# Editing a helical minibinder against a VRR-NUC domain protein

A phenylalanine on a β-strand, with a tryptophan beside it and basic side chains nearby, marked the site on the target, a VRR-NUC domain-containing protein from Lachnospiraceae bacterium MD335. The binder was a 77-residue helical miniprotein. All structures here, like every gain, loss and unchanged result, were computed rather than measured.

Target sequence: MNLRNMKRGEDTEQIKVMRWAAGAECRYPELRWLYHVPNGGSRDSAEAIKLKNMGVKRGVSDLCLPFPHGRYHGLYIEMKYGRNRTTKEQAEFLRDMSDAGHCVAVCHDAQSAAGLIEQYINLPENGLVSFSVLKEFSCFWDEDGICHIKLPGPFA

Starting binder: QTEEERLKENIERNEKEIGIHIEEALKNKNPKILAKTRALKKKFDDVKKSSLSAKEKVKLLKDIFEEAFDIKKEAAQ

Backbone model:
Amino acid sequence: MNLRNMKRGEDTEQIKVMRWAAGAECRYPELRWLYHVPNGGSRDSAEAIKLKNMGVKRGVSDLCLPFPHGRYHGLYIEMKYGRNRTTKEQAEFLRDMSDAGHCVAVCHDAQSAAGLIEQYINLPENGLVSFSVLKEFSCFWDEDGICHIKLPGPFA
Amino acid sequence: QTEEERLKENIERNEKEIGIHIEEALKNKNPKILAKTRALKKKFDDVKKSSLSAKEKVKLLKDIFEEAFDIKKEAAQ
Repeated sequence: MNLRNMKRGEDTEQIKVMRWAAGAECRYPELRWLYHVPNGGSRDSAEAIKLKNMGVKRGVSDLCLPFPHGRYHGLYIEMKYGRNRTTKEQAEFLRDMSDAGHCVAVCHDAQSAAGLIEQYINLPENGLVSFSVLKEFSCFWDEDGICHIKLPGPFA
Repeated sequence: QTEEERLKENIERNEKEIGIHIEEALKNKNPKILAKTRALKKKFDDVKKSSLSAKEKVKLLKDIFEEAFDIKKEAAQ
């Protein structure tokens, strides 16, 4: 799959997450503030330079839920599609956020992102997200110590 | 924490999660799923017992994880 198809797949899955979140606001009102950080690049344009000067940073994760739950200060999710890997900048951001006490993950489909968000919101006081006890998730820990999450779903 | 220590920790986590995948898949009654799972288990056991470096093990475990996920996805159809 070429880069354009991978980007379309990631965008489609992210839109599904945001649609799920909108529908889930009745159960979890804080989901109104699940937000996306757009990091679309423009080649050496004046707009790209302006955005950099305004503080746009490479590697910042796609989704943030800025509410503490369990032991965590917040939740950061990098959206991917299929077997795609994080960039170096994305991995560095996620590691730094994890070290700072945030929950972080790379989600390879909408179902895994929604499931993680729901577990996160329902954490008991001082609780940790447990990827190993989520029978519905397929979890792989990459070289940077970041968990990659997948669920079987309607991607085919 | 050193890179080597981190890689060892990741290997332990991945081996545990892949093991859970394989145990779940062995419960499947579909002969095609069982055959694929048994072949995958042999690969997994060989990697776990190998004297390969931590870096090489992580790469092979990734391949095994992806195959385990493909089996899970097929089983869900």

At the start, binder helix 1 lay along the target strand carrying F140 and W141. Helix 3 also reached F140, along with target R83, K150 and P152.

## Round 1: N14H/H21S/E24F

N14H/H21S/E24F was predicted to weaken binding greatly. In helix 1, N14 had rested against target F140 and W141 and hydrogen-bonded to the W141 backbone, while H21 had bonded to target S138. E24 had no stable partner. The variant could not be placed reliably, so neither new contacts nor the responsible edit could be identified.

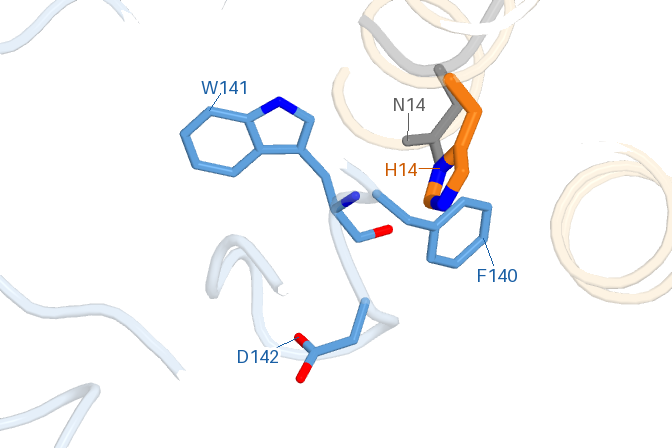
N14H overlaid on the earlier pose near target F140, W141 and D142, with the old side chain gray, the new one orange and target residues blue. Here and below, any dashes link polar atoms that lie close in one sampled model; the text counts only contacts that most of the models share.

## Round 2: E17A/E24S/D70Q

With E17A/E24S/D70Q, predicted affinity fell far below that of the starting design. Binder E17 had touched target S132, and D70 in helix 3 had formed a salt bridge with target R83. No dependable pose emerged. Removing negative charge from a binder facing basic residues may have contributed.

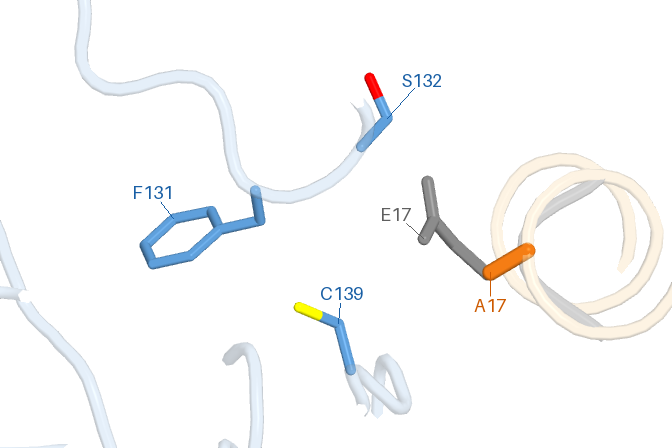
E17A overlaid on the earlier pose near target F131, S132 and C139.

## Round 3: N14H/H21S/K73Q

The N14H/H21S/K73Q variant was expected to be a much weaker binder. It altered the contacts with target W141 and S138 again, this time along with the lysine lying on target P152, and its placement was uncertain. Histidine may not reproduce the backbone hydrogen bond of asparagine's compact amide, although N14H was not tested alone.

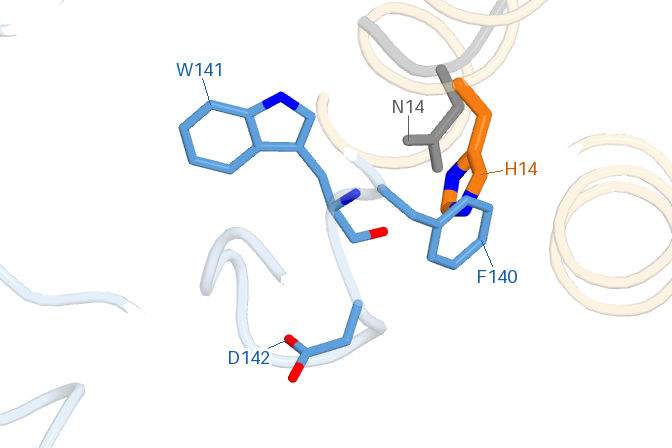
N14H superimposed on the earlier pose beside target F140, W141 and D142.

## Round 4: R13P/K73Q

R13P/K73Q was predicted to impair binding severely. Binder R13 had lain against target W141, and K73 against P152; the variant had no trustworthy pose. Proline lacks the backbone NH that a helix needs, so distortion of helix 1 was a plausible cause.

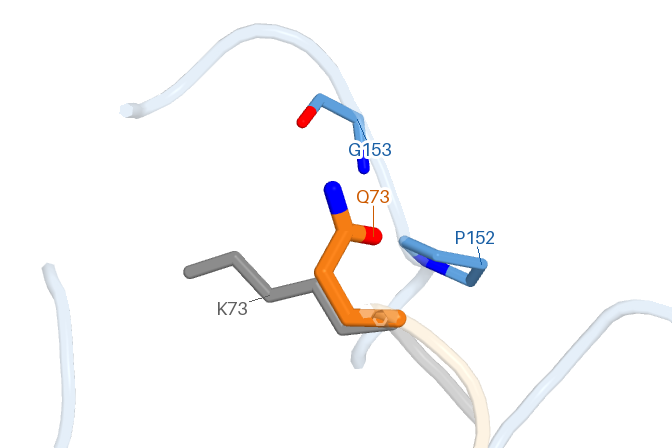
K73Q overlaid on the earlier pose near target P152 and G153.

## Round 5: K72R/K73N

Predicted affinity rose with K72R/K73N, and this variant replaced the starting design as the current lead. Both positions, late in helix 3, lost steady contact with target P152. Elsewhere, binder V58 gained contact with target F140, and E17 with V133 and C139, while binder R6 and N10 lost hydrogen bonds to the target backbone. This mixed exchange did not clearly explain the gain.

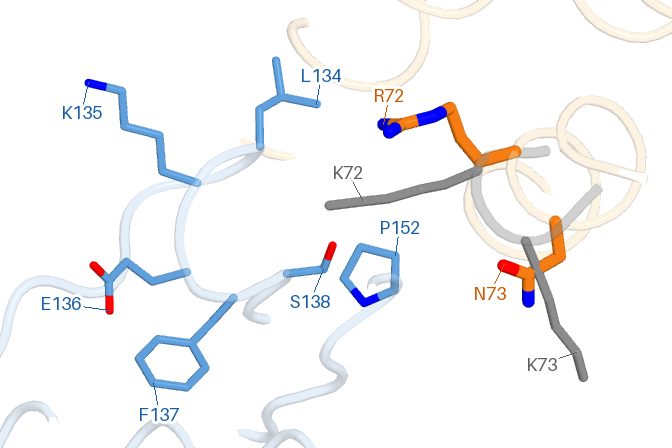
K72R and K73N with target L134 through S138 and P152.

## Round 6: K62E

K62E left predicted affinity essentially unchanged and was not kept. Like lysine, glutamate at this helix 3 position lay against target F140, and it added a salt bridge to target R85. The cost of stripping water from the charges may have offset their attraction.

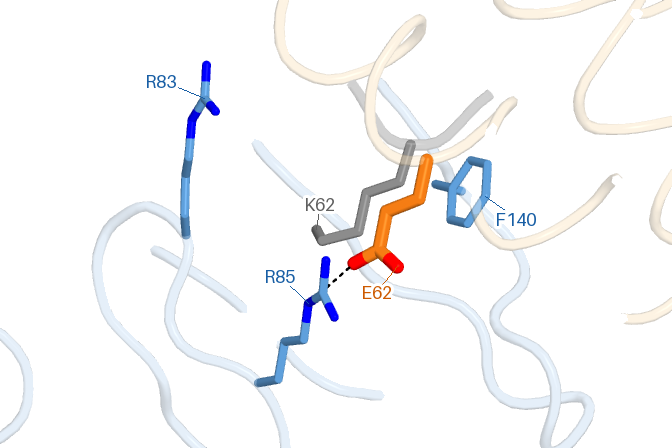
K62E near target R83, R85 and F140.

## Round 7: K62Y

K62Y was predicted to strengthen binding and joined the current lead. Tyrosine retained the contact with target F140 and also leaned on R85, although binder E17 and I20 lost touch with target V133. An aromatic ring offers a broad face to both phenyl and guanidinium groups, which may have suited this spot better than either charge.

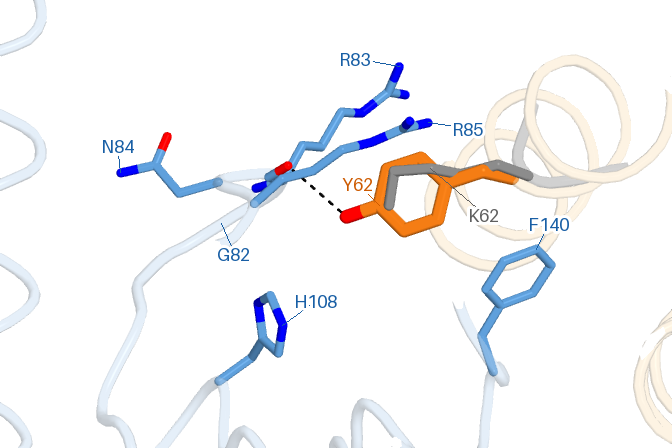
K62Y among target R83, R85, H108 and F140.

## Round 8: V58I

V58I made no appreciable difference to predicted affinity, so valine stayed. Either side chain in helix 3 met target F140, D142 and E143. The extra carbon found no new partner, and binder L7 lost its contact with E143.

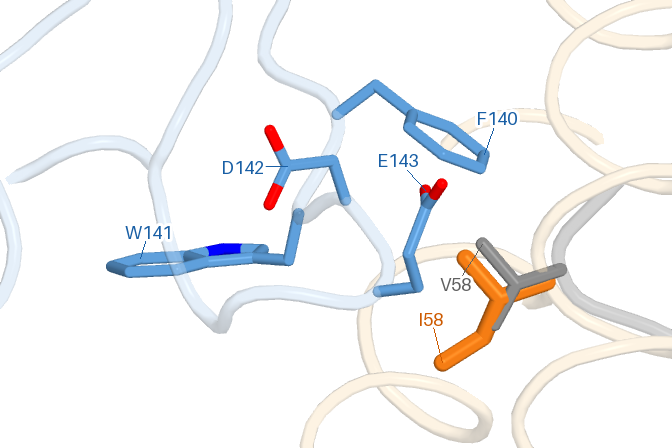
V58I beside target F140 through E143.

## Round 9: E17T/H21N/E66D

The E17T/H21N/E66D variant was expected to be a stronger binder and became the current lead. In helix 1, T17 only grazed target S138 and C139, giving up glutamate's hydrogen bond to the C139 backbone, while N21 preserved the bond to S138. In helix 3, D66 still touched target R83 and paired with K150, but its arginine salt bridge moved from R83 to R85. The shorter acid may have fitted this basic cluster better, though no single edit could be credited.

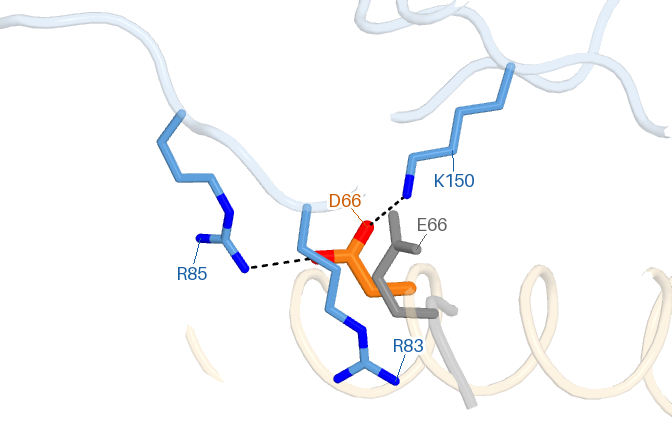
E66D among target R83, R85 and K150.

## Round 10: N14H/Y62A/D66E

Predicted affinity fell steeply with N14H/Y62A/D66E. In the current lead, Y62 touched target R85, F140, D142 and H148 and hydrogen-bonded to H148, a span beyond alanine's reach. The other edits replaced the asparagine bonded to target W141 and the aspartate paired with R85 and K150. No reliable pose showed what remained.

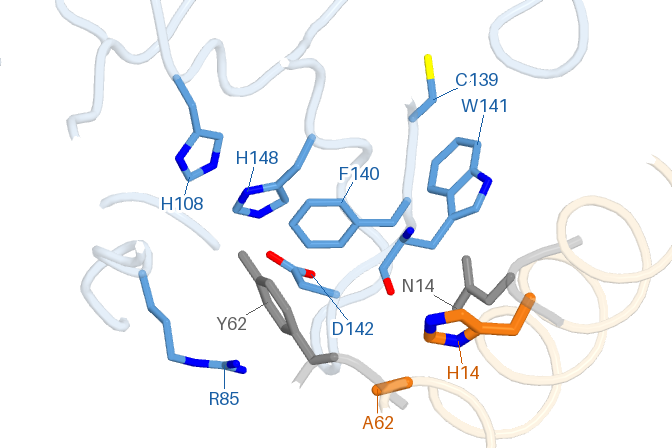
Y62A and N14H with target R85, F140, W141 and H148.

## Round 11: I20L/V58I/Y62R

With I20L/V58I/Y62R, predicted affinity held about level, and the current lead stood. Binder L20 reached target E136 and F137, where isoleucine had no steady contact, and I58 kept valine's partners. R62 retained contact with target F140 and the bond to H148 and paired with E143, but brought positive charge close to R85. Gains and penalties may have cancelled.

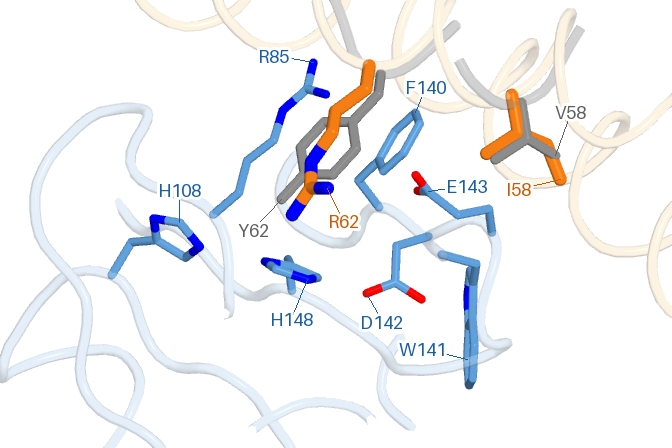
Y62R and V58I with target R85, F140, E143 and H148.

## Round 12: R13P/Y62R/D66L

Predicted affinity was far lower for R13P/Y62R/D66L. P13 lost the contact with target W141. L66 touched target R83 and H108 but could not pair with R85 or K150, while binder R62 sat near the like-charged R85. Since Y62R had been tolerated in round 11, the proline or the missing acid seemed likelier causes.

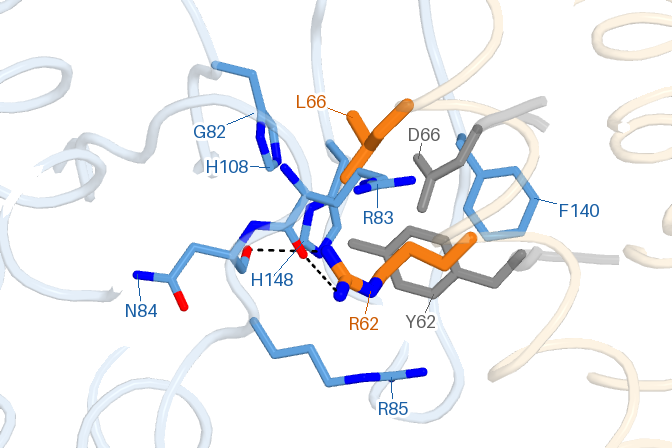
Y62R and D66L with target R83, R85, H108 and F140.

## Round 13: Y62W/F65Y/D70N

Y62W/F65Y/D70N was predicted to leave binding about the same and was not adopted. W62 spread across target R83, R85, H108, F140 and H148, and Y65 kept phenylalanine's contacts with F140 and K150 while bonding to the backbone of F137 and S138. However, the hydrogen bond to H148 disappeared, as did the salt bridges from binder D70 to target R83 and from binder D63 and D66 to R85. Broader packing may have compensated for the lost pairing.

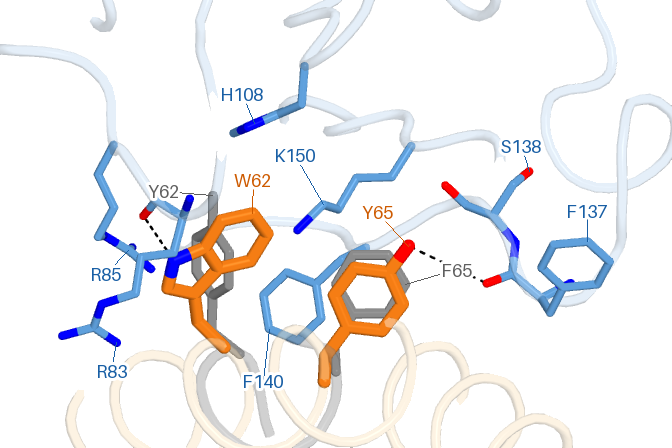
Y62W and F65Y with target R83, R85, F137, S138 and F140.

## Round 14: K59M/F69L

K59M/F69L, both in helix 3, was predicted to weaken binding. K59 had only brushed target E143, and methionine found no steady partner. L69 kept contact with target K150 and P152 but lost L151. Leucine may have covered this patch less well than the phenyl ring, despite new contacts elsewhere, including binder R72 on P152.

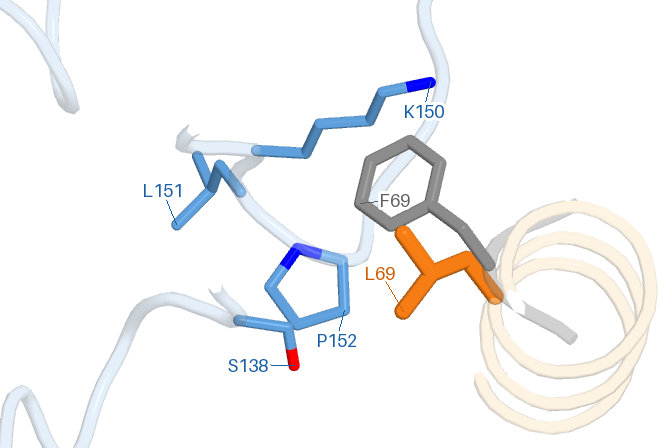
F69L beside target S138, K150, L151 and P152.

## Round 15: Y62E

Y62E was expected to give a weaker binder. Glutamate touched target F140 and formed a salt bridge with R85, but lost tyrosine's contacts with D142 and H148. Together with rounds 6 and 7, this suggested that reach and packing mattered more here than complementary charge.

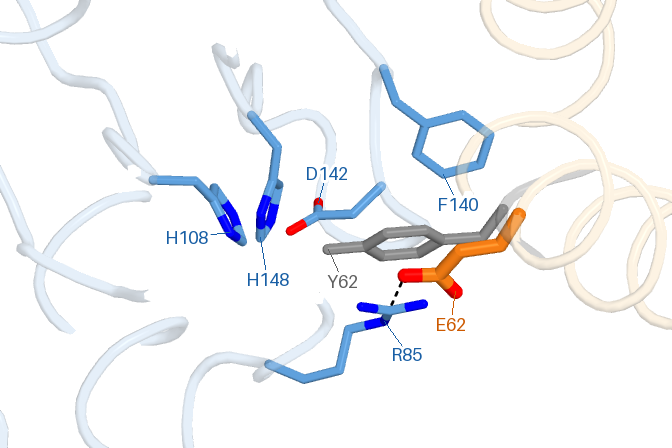
Y62E near target R85, F140, D142 and H148.

## Round 16: N10D/D70A/N73D

N10D/D70A/N73D was predicted to impair binding greatly. In the current lead, N10 touched target W141, D70 paired with R83, and N73 had come to rest on P152. The variant was modelled in a different pose, with D10 grazing target S138, A70 grazing target L128 and D73 paired with target R71. The shift suggested that the original interface had become less favorable.

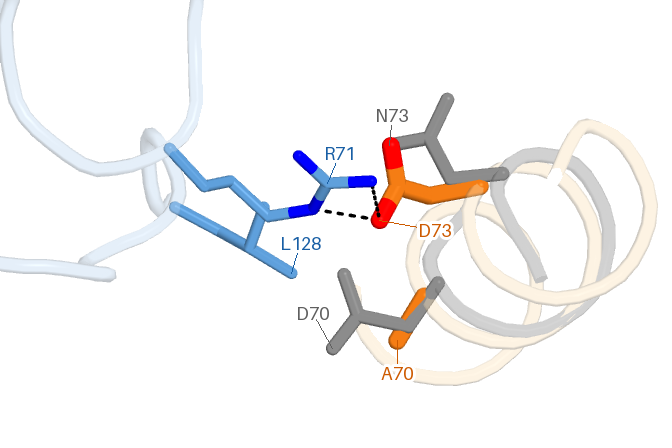
N73D and D70A near target R71 and L128, with the old binder overlaid on the new pose.

## The final design

The best design came from round 9. It carried E17T/H21N/K62Y/E66D/K72R/K73N, had a confidently modelled interface, and far exceeded the start in predicted affinity.

Final binder: QTEEERLKENIERNEKTIGINIEEALKNKNPKILAKTRALKKKFDDVKKSSLSAKEKVKLLYDIFDEAFDIRNEAAQ

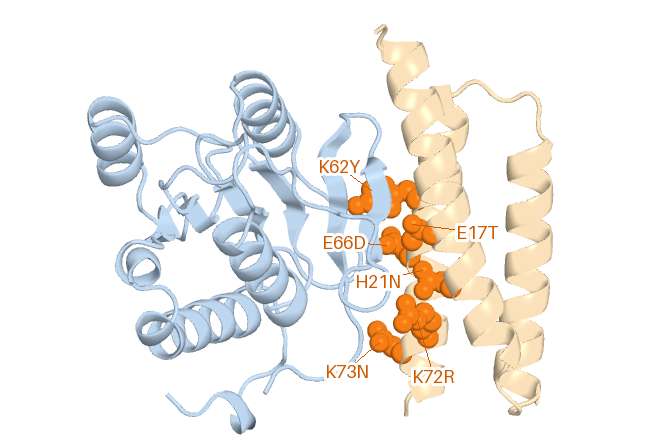
The final complex, with the target pale blue, the binder pale orange and side chains that differ from the start as orange spheres.

## What this target wants from a binder

The predictions favored a binder that surrounded target F140 with N14, V58, L61, Y62 and F65 and laid N10, R13 and N14 against W141. The clearest preference was at position 62, where tyrosine surpassed lysine and glutamate as a single edit; tryptophan and arginine matched it in the company of other changes.

Evidence from combined edits was less direct. It favored a small amide at 14 for the W141 backbone, a hydrogen-bonding side chain at 21 for target S138, and an aromatic ring at 69 over target K150 to P152. Aspartates at 63, 66 and 70 complemented target R83, R85 and K150, although D70N was tolerated alongside larger aromatics. The predictions argued against combinations that put proline in helix 1, histidine at 14, alanine at 62 or leucine at 66 or 69, and against trading the ring at 62 for a salt bridge.